# Shaping a minibinder for sequestosome-1

The surface our binder covers combines a helix bearing exposed methionines with neighbouring strands and several acidic loops. It belongs to sequestosome-1-like isoform X2 from Syngnathinae, and the sequence may represent a single domain.

Here is the target: MVARRISLKMVVKAYLLAEDEAVKEIHKFPFVCEEEWDAPTTVYELRQTISMRFFDEEDTAFEMFYRDGEGNLVAISSYEDLMMGVACMKDDLFLVDIKGTVIEDHF

And here is our 83-residue starting minibinder: SETFEAGGIRLDIKGVPKGSKIIINPDPEDPDFVEVVIKAKTTQEIVDLLAQALANMRAQGFRLLLVLRDEKNNIVYVYFRRQ

Predicted complex (target, then binder):
Amino acid sequence: MVARRISLKMVVKAYLLAEDEAVKEIHKFPFVCEEEWDAPTTVYELRQTISMRFFDEEDTAFEMFYRDGEGNLVAISSYEDLMMGVACMKDDLFLVDIKGTVIEDHF
Amino acid sequence: SETFEAGGIRLDIKGVPKGSKIIINPDPEDPDFVEVVIKAKTTQEIVDLLAQALANMRAQGFRLLLVLRDEKNNIVYVYFRRQ
């Protein structure tokens, strides 16, 4: 391949949603997507960054969504999902909604 | 539907909006690297065209590398490599 490895620099603004979709918490951070020539690591890296910001722990359980051009929530589970979200983004600001699943024992 | 073809790569796209453009740019020095350029009037039109381009390219053995958005001009640049 010609040496023109390109990256996308964006700002992620992540909204943690309650069950009624009220916003509970917001985090904003820079993020870089690079061409995925080899291992598909970008979605994993985004997940871990979000996990650390909202829950101060890696690998926590939550779902990520972007909103398409018609306002529909679309799950982000693959790199293609993420890049479809990039196509919807404005001003290099990637909006992502987070829905967590928590199982709690009450004692 | 419309057909877009270059370098042995074929995209069959349905519902192509009036005034939109789809260009397939195979790298002349690397047949496994392809740029697809999509221009349309609205974000939703671009998203619809992009989804079909991704499906077509995946069916032909290409993996998505990156999407870049030129928001001002309503263009996306999509990069693929053959697996």

Every structure and binding outcome we discuss is predicted, and none is measured. Each mutation is made in the binder, on the best design so far.

## 1. R69→Y

Consider R69→Y. Relative to the starting design, predicted affinity is sharply lowered. The arginine, on binder strand 5, rests against target A87 and hydrogen-bonds to its backbone. With tyrosine, the binder cannot be placed reliably, so we have no new contacts to read.

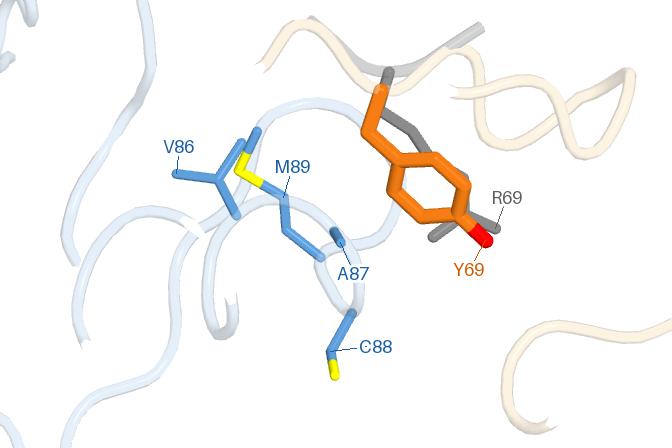
R69→Y overlaid on the earlier pose near target A87 and M89, with the old side chain gray, the new one orange and target residues blue. Dashes in these pictures mark polar contacts in a single prediction; only those that persist from model to model count as bonds in the text.

## 2. E71→Q

For the E71→Q variant, predicted affinity holds steady. This loop glutamate touches target K90 and hydrogen-bonds to the backbone of D91, close to that residue's negative charge. Glutamine keeps those contacts and removes the like-charge pairing, which apparently costs little. We keep glutamate.

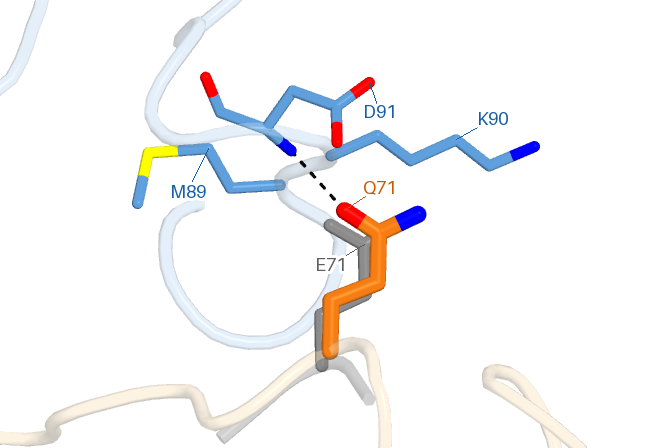
E71→Q beside target M89, K90 and D91.

## 3. L65→D

Computed for L65→D: much weaker binding. This strand 5 leucine lies against target E35 and W37, while its backbone hydrogen-bonds to target E36 and Y79. Aspartate retains only the Y79 bond, and binder R63 loses its hold on target E36. A negative charge is probably unwelcome beside this acidic loop.

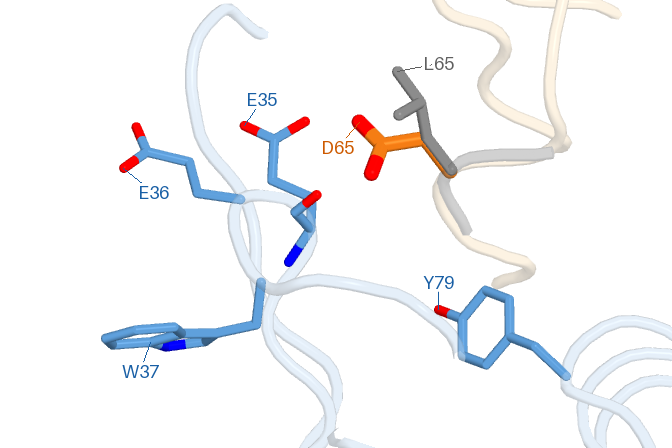
L65→D with target E35, E36, W37 and Y79.

## 4. R69→H

The R69→H variant's affinity is expected to sink far below that of the starting design. Histidine may be too short to reproduce arginine's hydrogen bond to target A87, but no trustworthy complex emerges to test that idea.

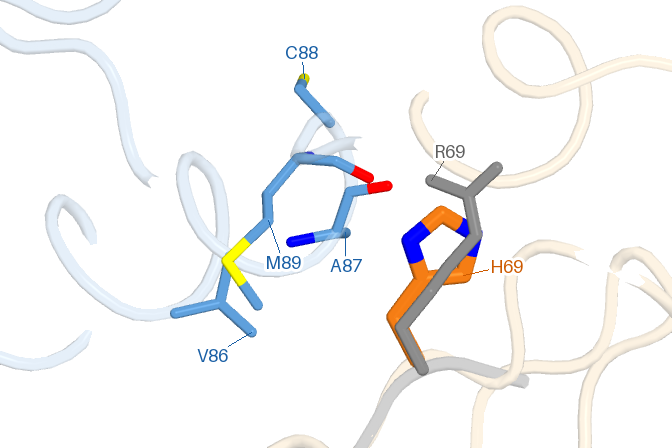
R69→H overlaid on the earlier pose, near target V86 through M89.

## 5. L66→F

Consider L66→F, on strand 5. Modelled affinity is lowered. Leucine bridges target I6, S7, C33 and E35 to M83 on the target helix. Phenylalanine adds target L8 and E34 but gives up M83, and binder L65 loses its backbone bond to target E36. The ring may nudge the strand out of position.

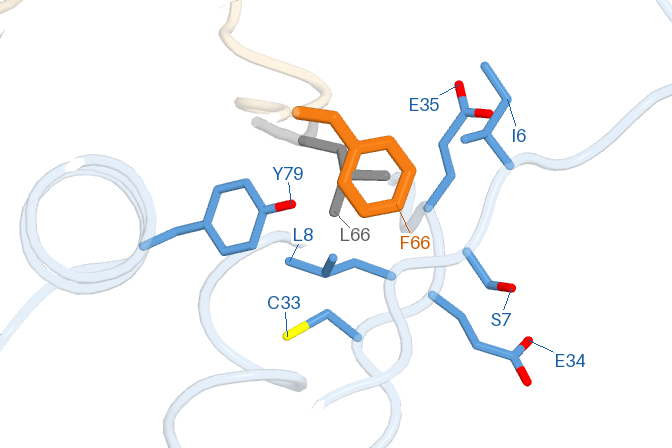
L66→F among target I6, L8, C33 and E34.

## 6. D30→I

For D30→I, predicted affinity declines steeply. This loop aspartate has no lasting target contact, and isoleucine only grazes target V2 and R4. Meanwhile, binder R63 loses its hydrogen bonds to target E36 and D38, suggesting an indirect effect, perhaps through loop shape.

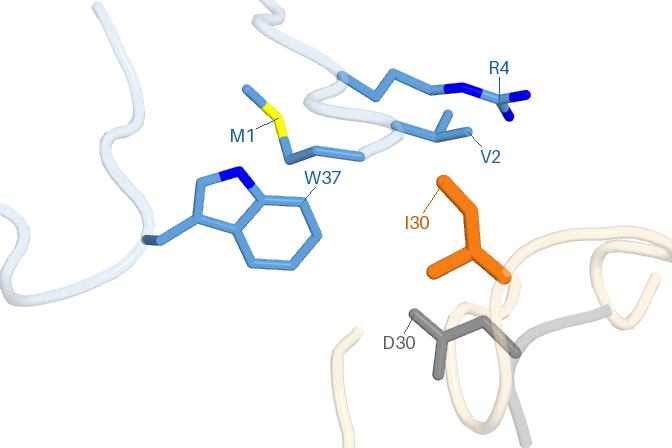
D30→I with target M1, V2, R4 and W37.

## 7. D30→L

Computed for D30→L: far weaker binding, with no dependable placement of the binder. Both hydrophobic replacements fare badly, so aspartate may support the binder's own loop. Its target contacts offer no explanation.

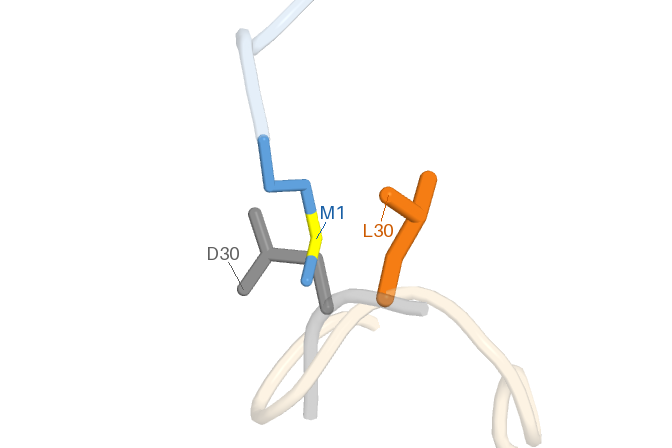
D30→L near target M1.

## 8. L65→F

The L65→F variant's predicted affinity falls below that of the starting design. Phenylalanine keeps target E35 and Y79 and reaches I6, but loses W37 and the backbone bond to E36. Hydrophobicity alone seems insufficient here, and shape probably matters too.

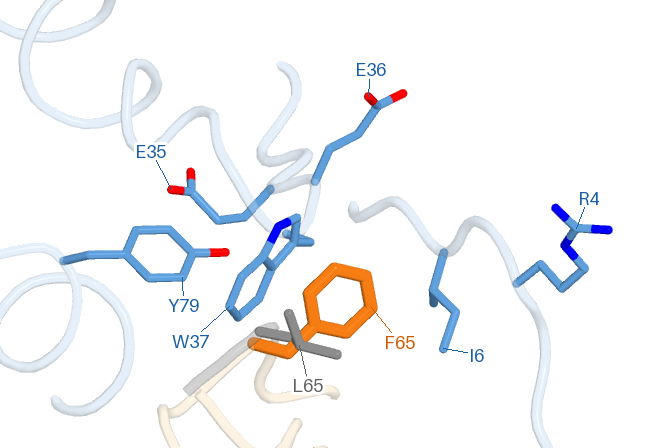
L65→F among target I6, E35, E36, W37 and Y79.

## 9. V67→W

Now take V67→W. Expected affinity is greatly lowered. Valine, on strand 5, sits against target M83, whereas the tryptophan variant finds no convincing fit. Its large ring system plausibly needs more room than the target helix allows.

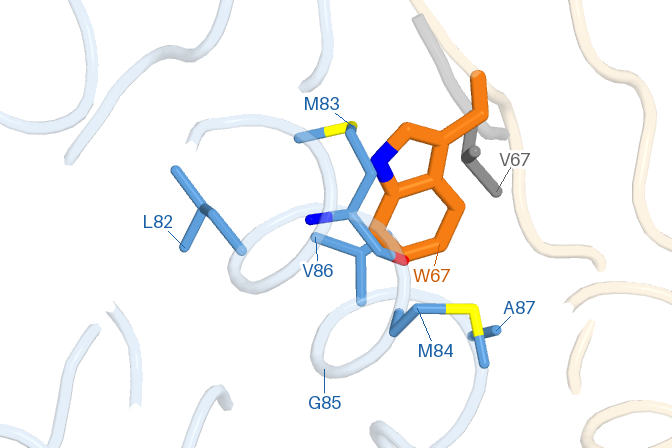
V67→W overlaid on the earlier pose, near target M83, M84 and A87.

## 10. R69→E

For R69→E, computed affinity drops sharply, and the binding arrangement is uncertain. Glutamate's side chain cannot donate arginine's hydrogen bond to the target A87 backbone, and it brings negative charge to an acidic target. Either could contribute.

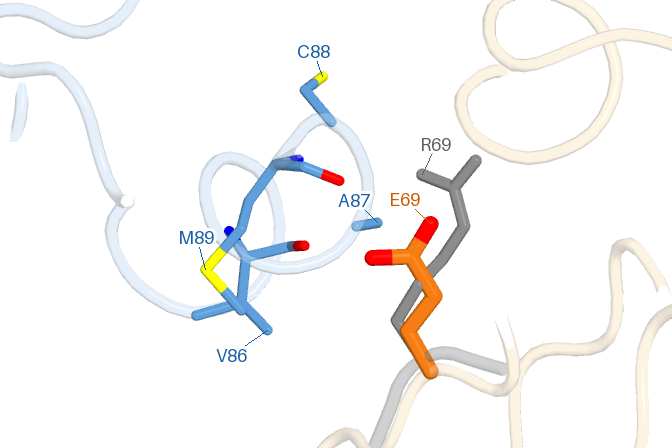
R69→E overlaid on the earlier pose, near target A87 and C88.

## 11. E71→L

Computed for E71→L: essentially unaltered binding. Leucine leans on target K90 and D91 without glutamate's hydrogen bond to the D91 backbone. That bond looks dispensable, but with no gain, we stay with the starting design.

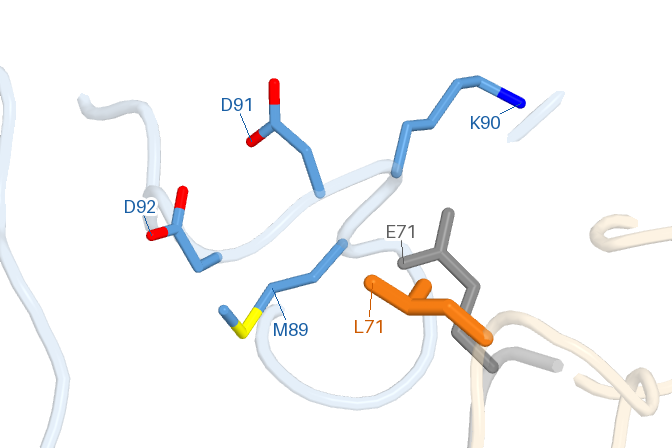
E71→L beside target M89 through D92.

## 12. L65→P

The L65→P variant's affinity is predicted to sink below that of the best design so far. Proline keeps the bond to target Y79 but loses E35, W37 and the backbone bond to E36, consistent with its missing amide hydrogen. Binder L64 picks up target E36 and W37, apparently without making up the loss.

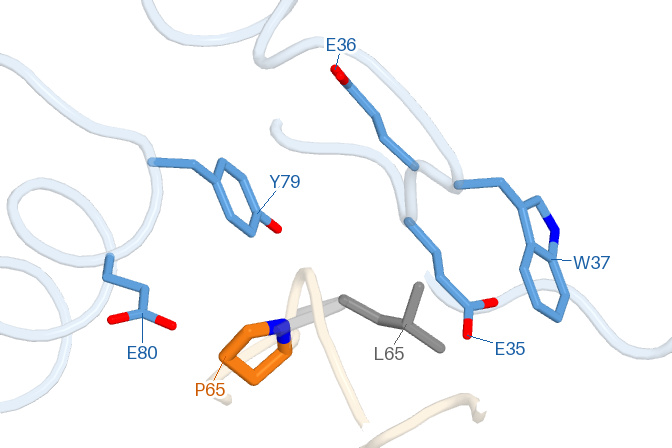
L65→P with target E35, E36, W37 and Y79.

## 13. L50→Y

Consider L50→Y, on binder helix 1. Predicted affinity is much lower. Leucine nestles against target M84, while tyrosine leaves the complex unresolved. A larger ring with a polar tip may fit this hydrophobic patch poorly.

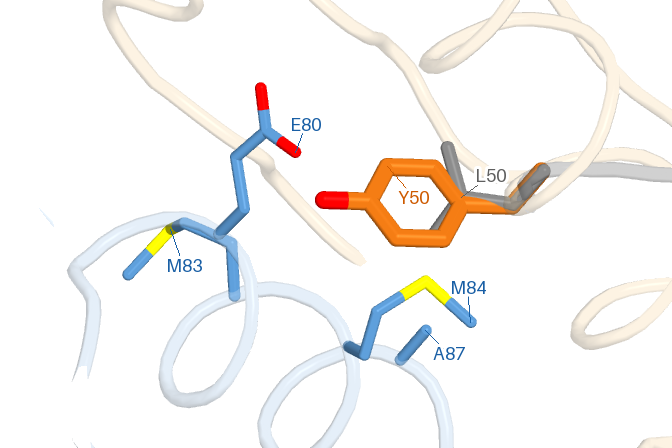
L50→Y overlaid on the earlier pose, near target M83 and M84.

## 14. R69→V

For R69→V, modelled affinity declines severely, again without a reliable structure. Valine generally suits strands, but this short side chain may be unable to replace arginine's reach toward target A87.

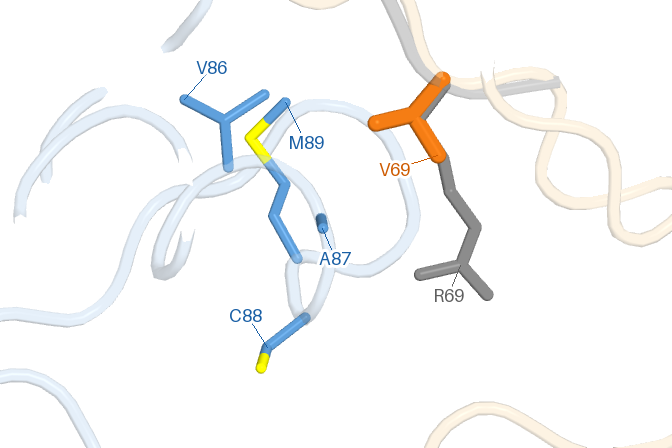
R69→V overlaid on the earlier pose, near target V86 through M89.

## 15. L64→H

Computed for L64→H: much weaker binding. This strand 5 leucine fits against target Y79, E80 and M83. Histidine yields no credible arrangement, perhaps because a polar ring is costly to bury against that helix.

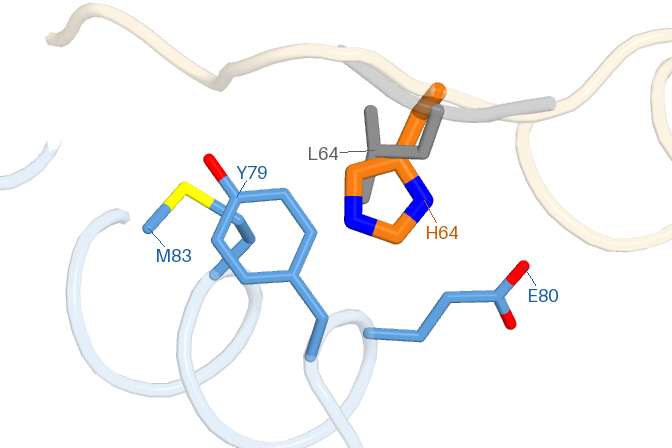
L64→H overlaid on the earlier pose, near target Y79, E80 and M83.

## 16. L68→R

The L68→R variant's affinity is predicted to rise above that of the starting design. On strand 5, leucine's contacts with target I6 and L8 give way to an arginine hydrogen bond to the S7 backbone, while binder L66 picks up target L8. A long donor may suit this stretch of target backbone.

Binder L65 loses target W37 and its E36 backbone bond, so those losses alone cannot explain the earlier setbacks at that position. We carry L68→R forward.

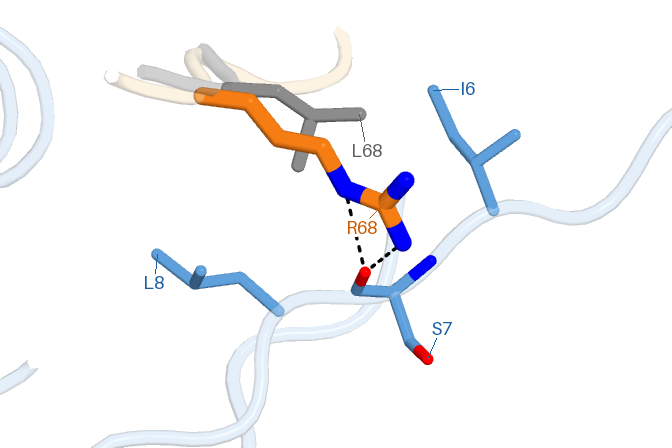
L68→R beside target I6, S7 and L8.

## 17. L49→M

Consider L49→M. Relative to the best design so far, now carrying R68, predicted affinity is neither raised nor lowered. Neither side chain at this helix 1 position makes sustained contact with the target, and we retain leucine.

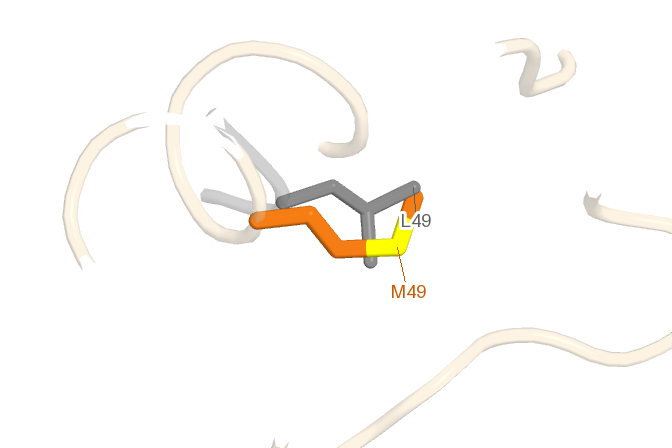
L49→M, with no target residue close enough to draw.

## 18. R69→L

For R69→L, predicted affinity stays about level. Leucine trades arginine's contacts with target A87 for contact with M89, and binder T43 gains a hydrogen bond to target K90. These may compensate. The earlier replacements here lacked R68, so we cannot tell whether leucine or the new background explains the tolerance. We keep R69.

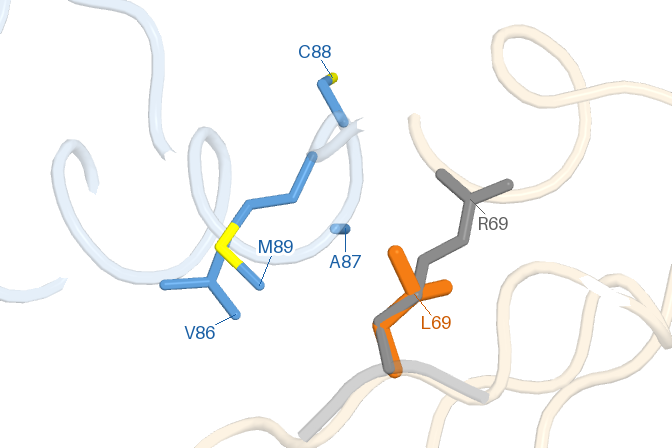
R69→L beside target A87, C88 and M89.

## 19. V47→L

Computed for V47→L: tighter binding. On helix 1, valine touches only target M84. Leucine keeps that contact and extends to target D68 and C88, probably filling space that valine leaves open. We keep this mutation.

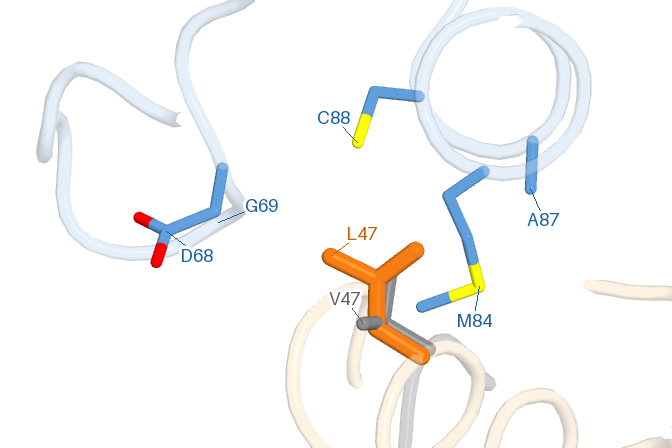
V47→L among target D68, M84 and C88.

## What this target wants

The best design overall carries V47→L + L68→R, and its predicted binding is far better than at the start, with a confidently modelled interface.

Here is its sequence: SETFEAGGIRLDIKGVPKGSKIIINPDPEDPDFVEVVIKAKTTQEILDLLAQALANMRAQGFRLLLVRRDEKNNIVYVYFRRQ

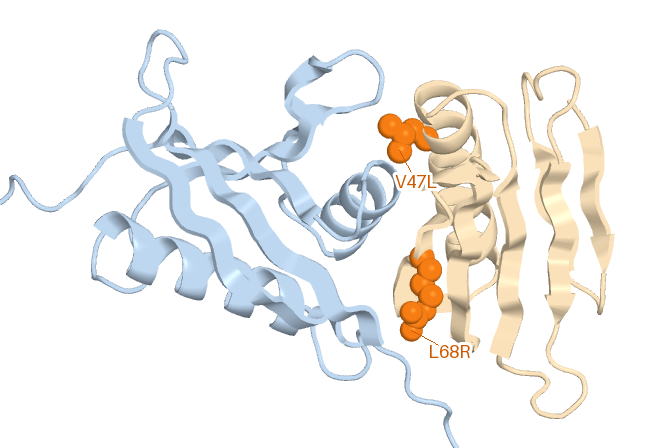
The final complex, with the target pale blue, the binder pale orange and the V47→L + L68→R side chains as orange spheres.

The predictions favor aliphatic side chains against the target helix: binder L47, L50 and L54 around target M84, and binder L64, L66 and V67 around target M83. Modest growth helps at binder position 47, and leucine remains the preferred residue at 65, beside the target's acidic loop.

Around that core, they favor arginine at binder position 68, bonding to the target S7 backbone. The final model also pairs binder R58 with target E80, binder D27 with target R4, and binder R63 with the target E36 backbone, though no variant tests these directly. Binder position 69 takes arginine, or leucine at least when R68 is present, while 49 and 71 tolerate the changes tried.

Finally, the predictions argue against aromatic rings at binder positions 50 and 64 through 67, aspartate or proline at 65, and hydrophobic replacements for D30. Tyrosine, histidine, glutamate and valine at 69 are also disfavored, at least in the starting design.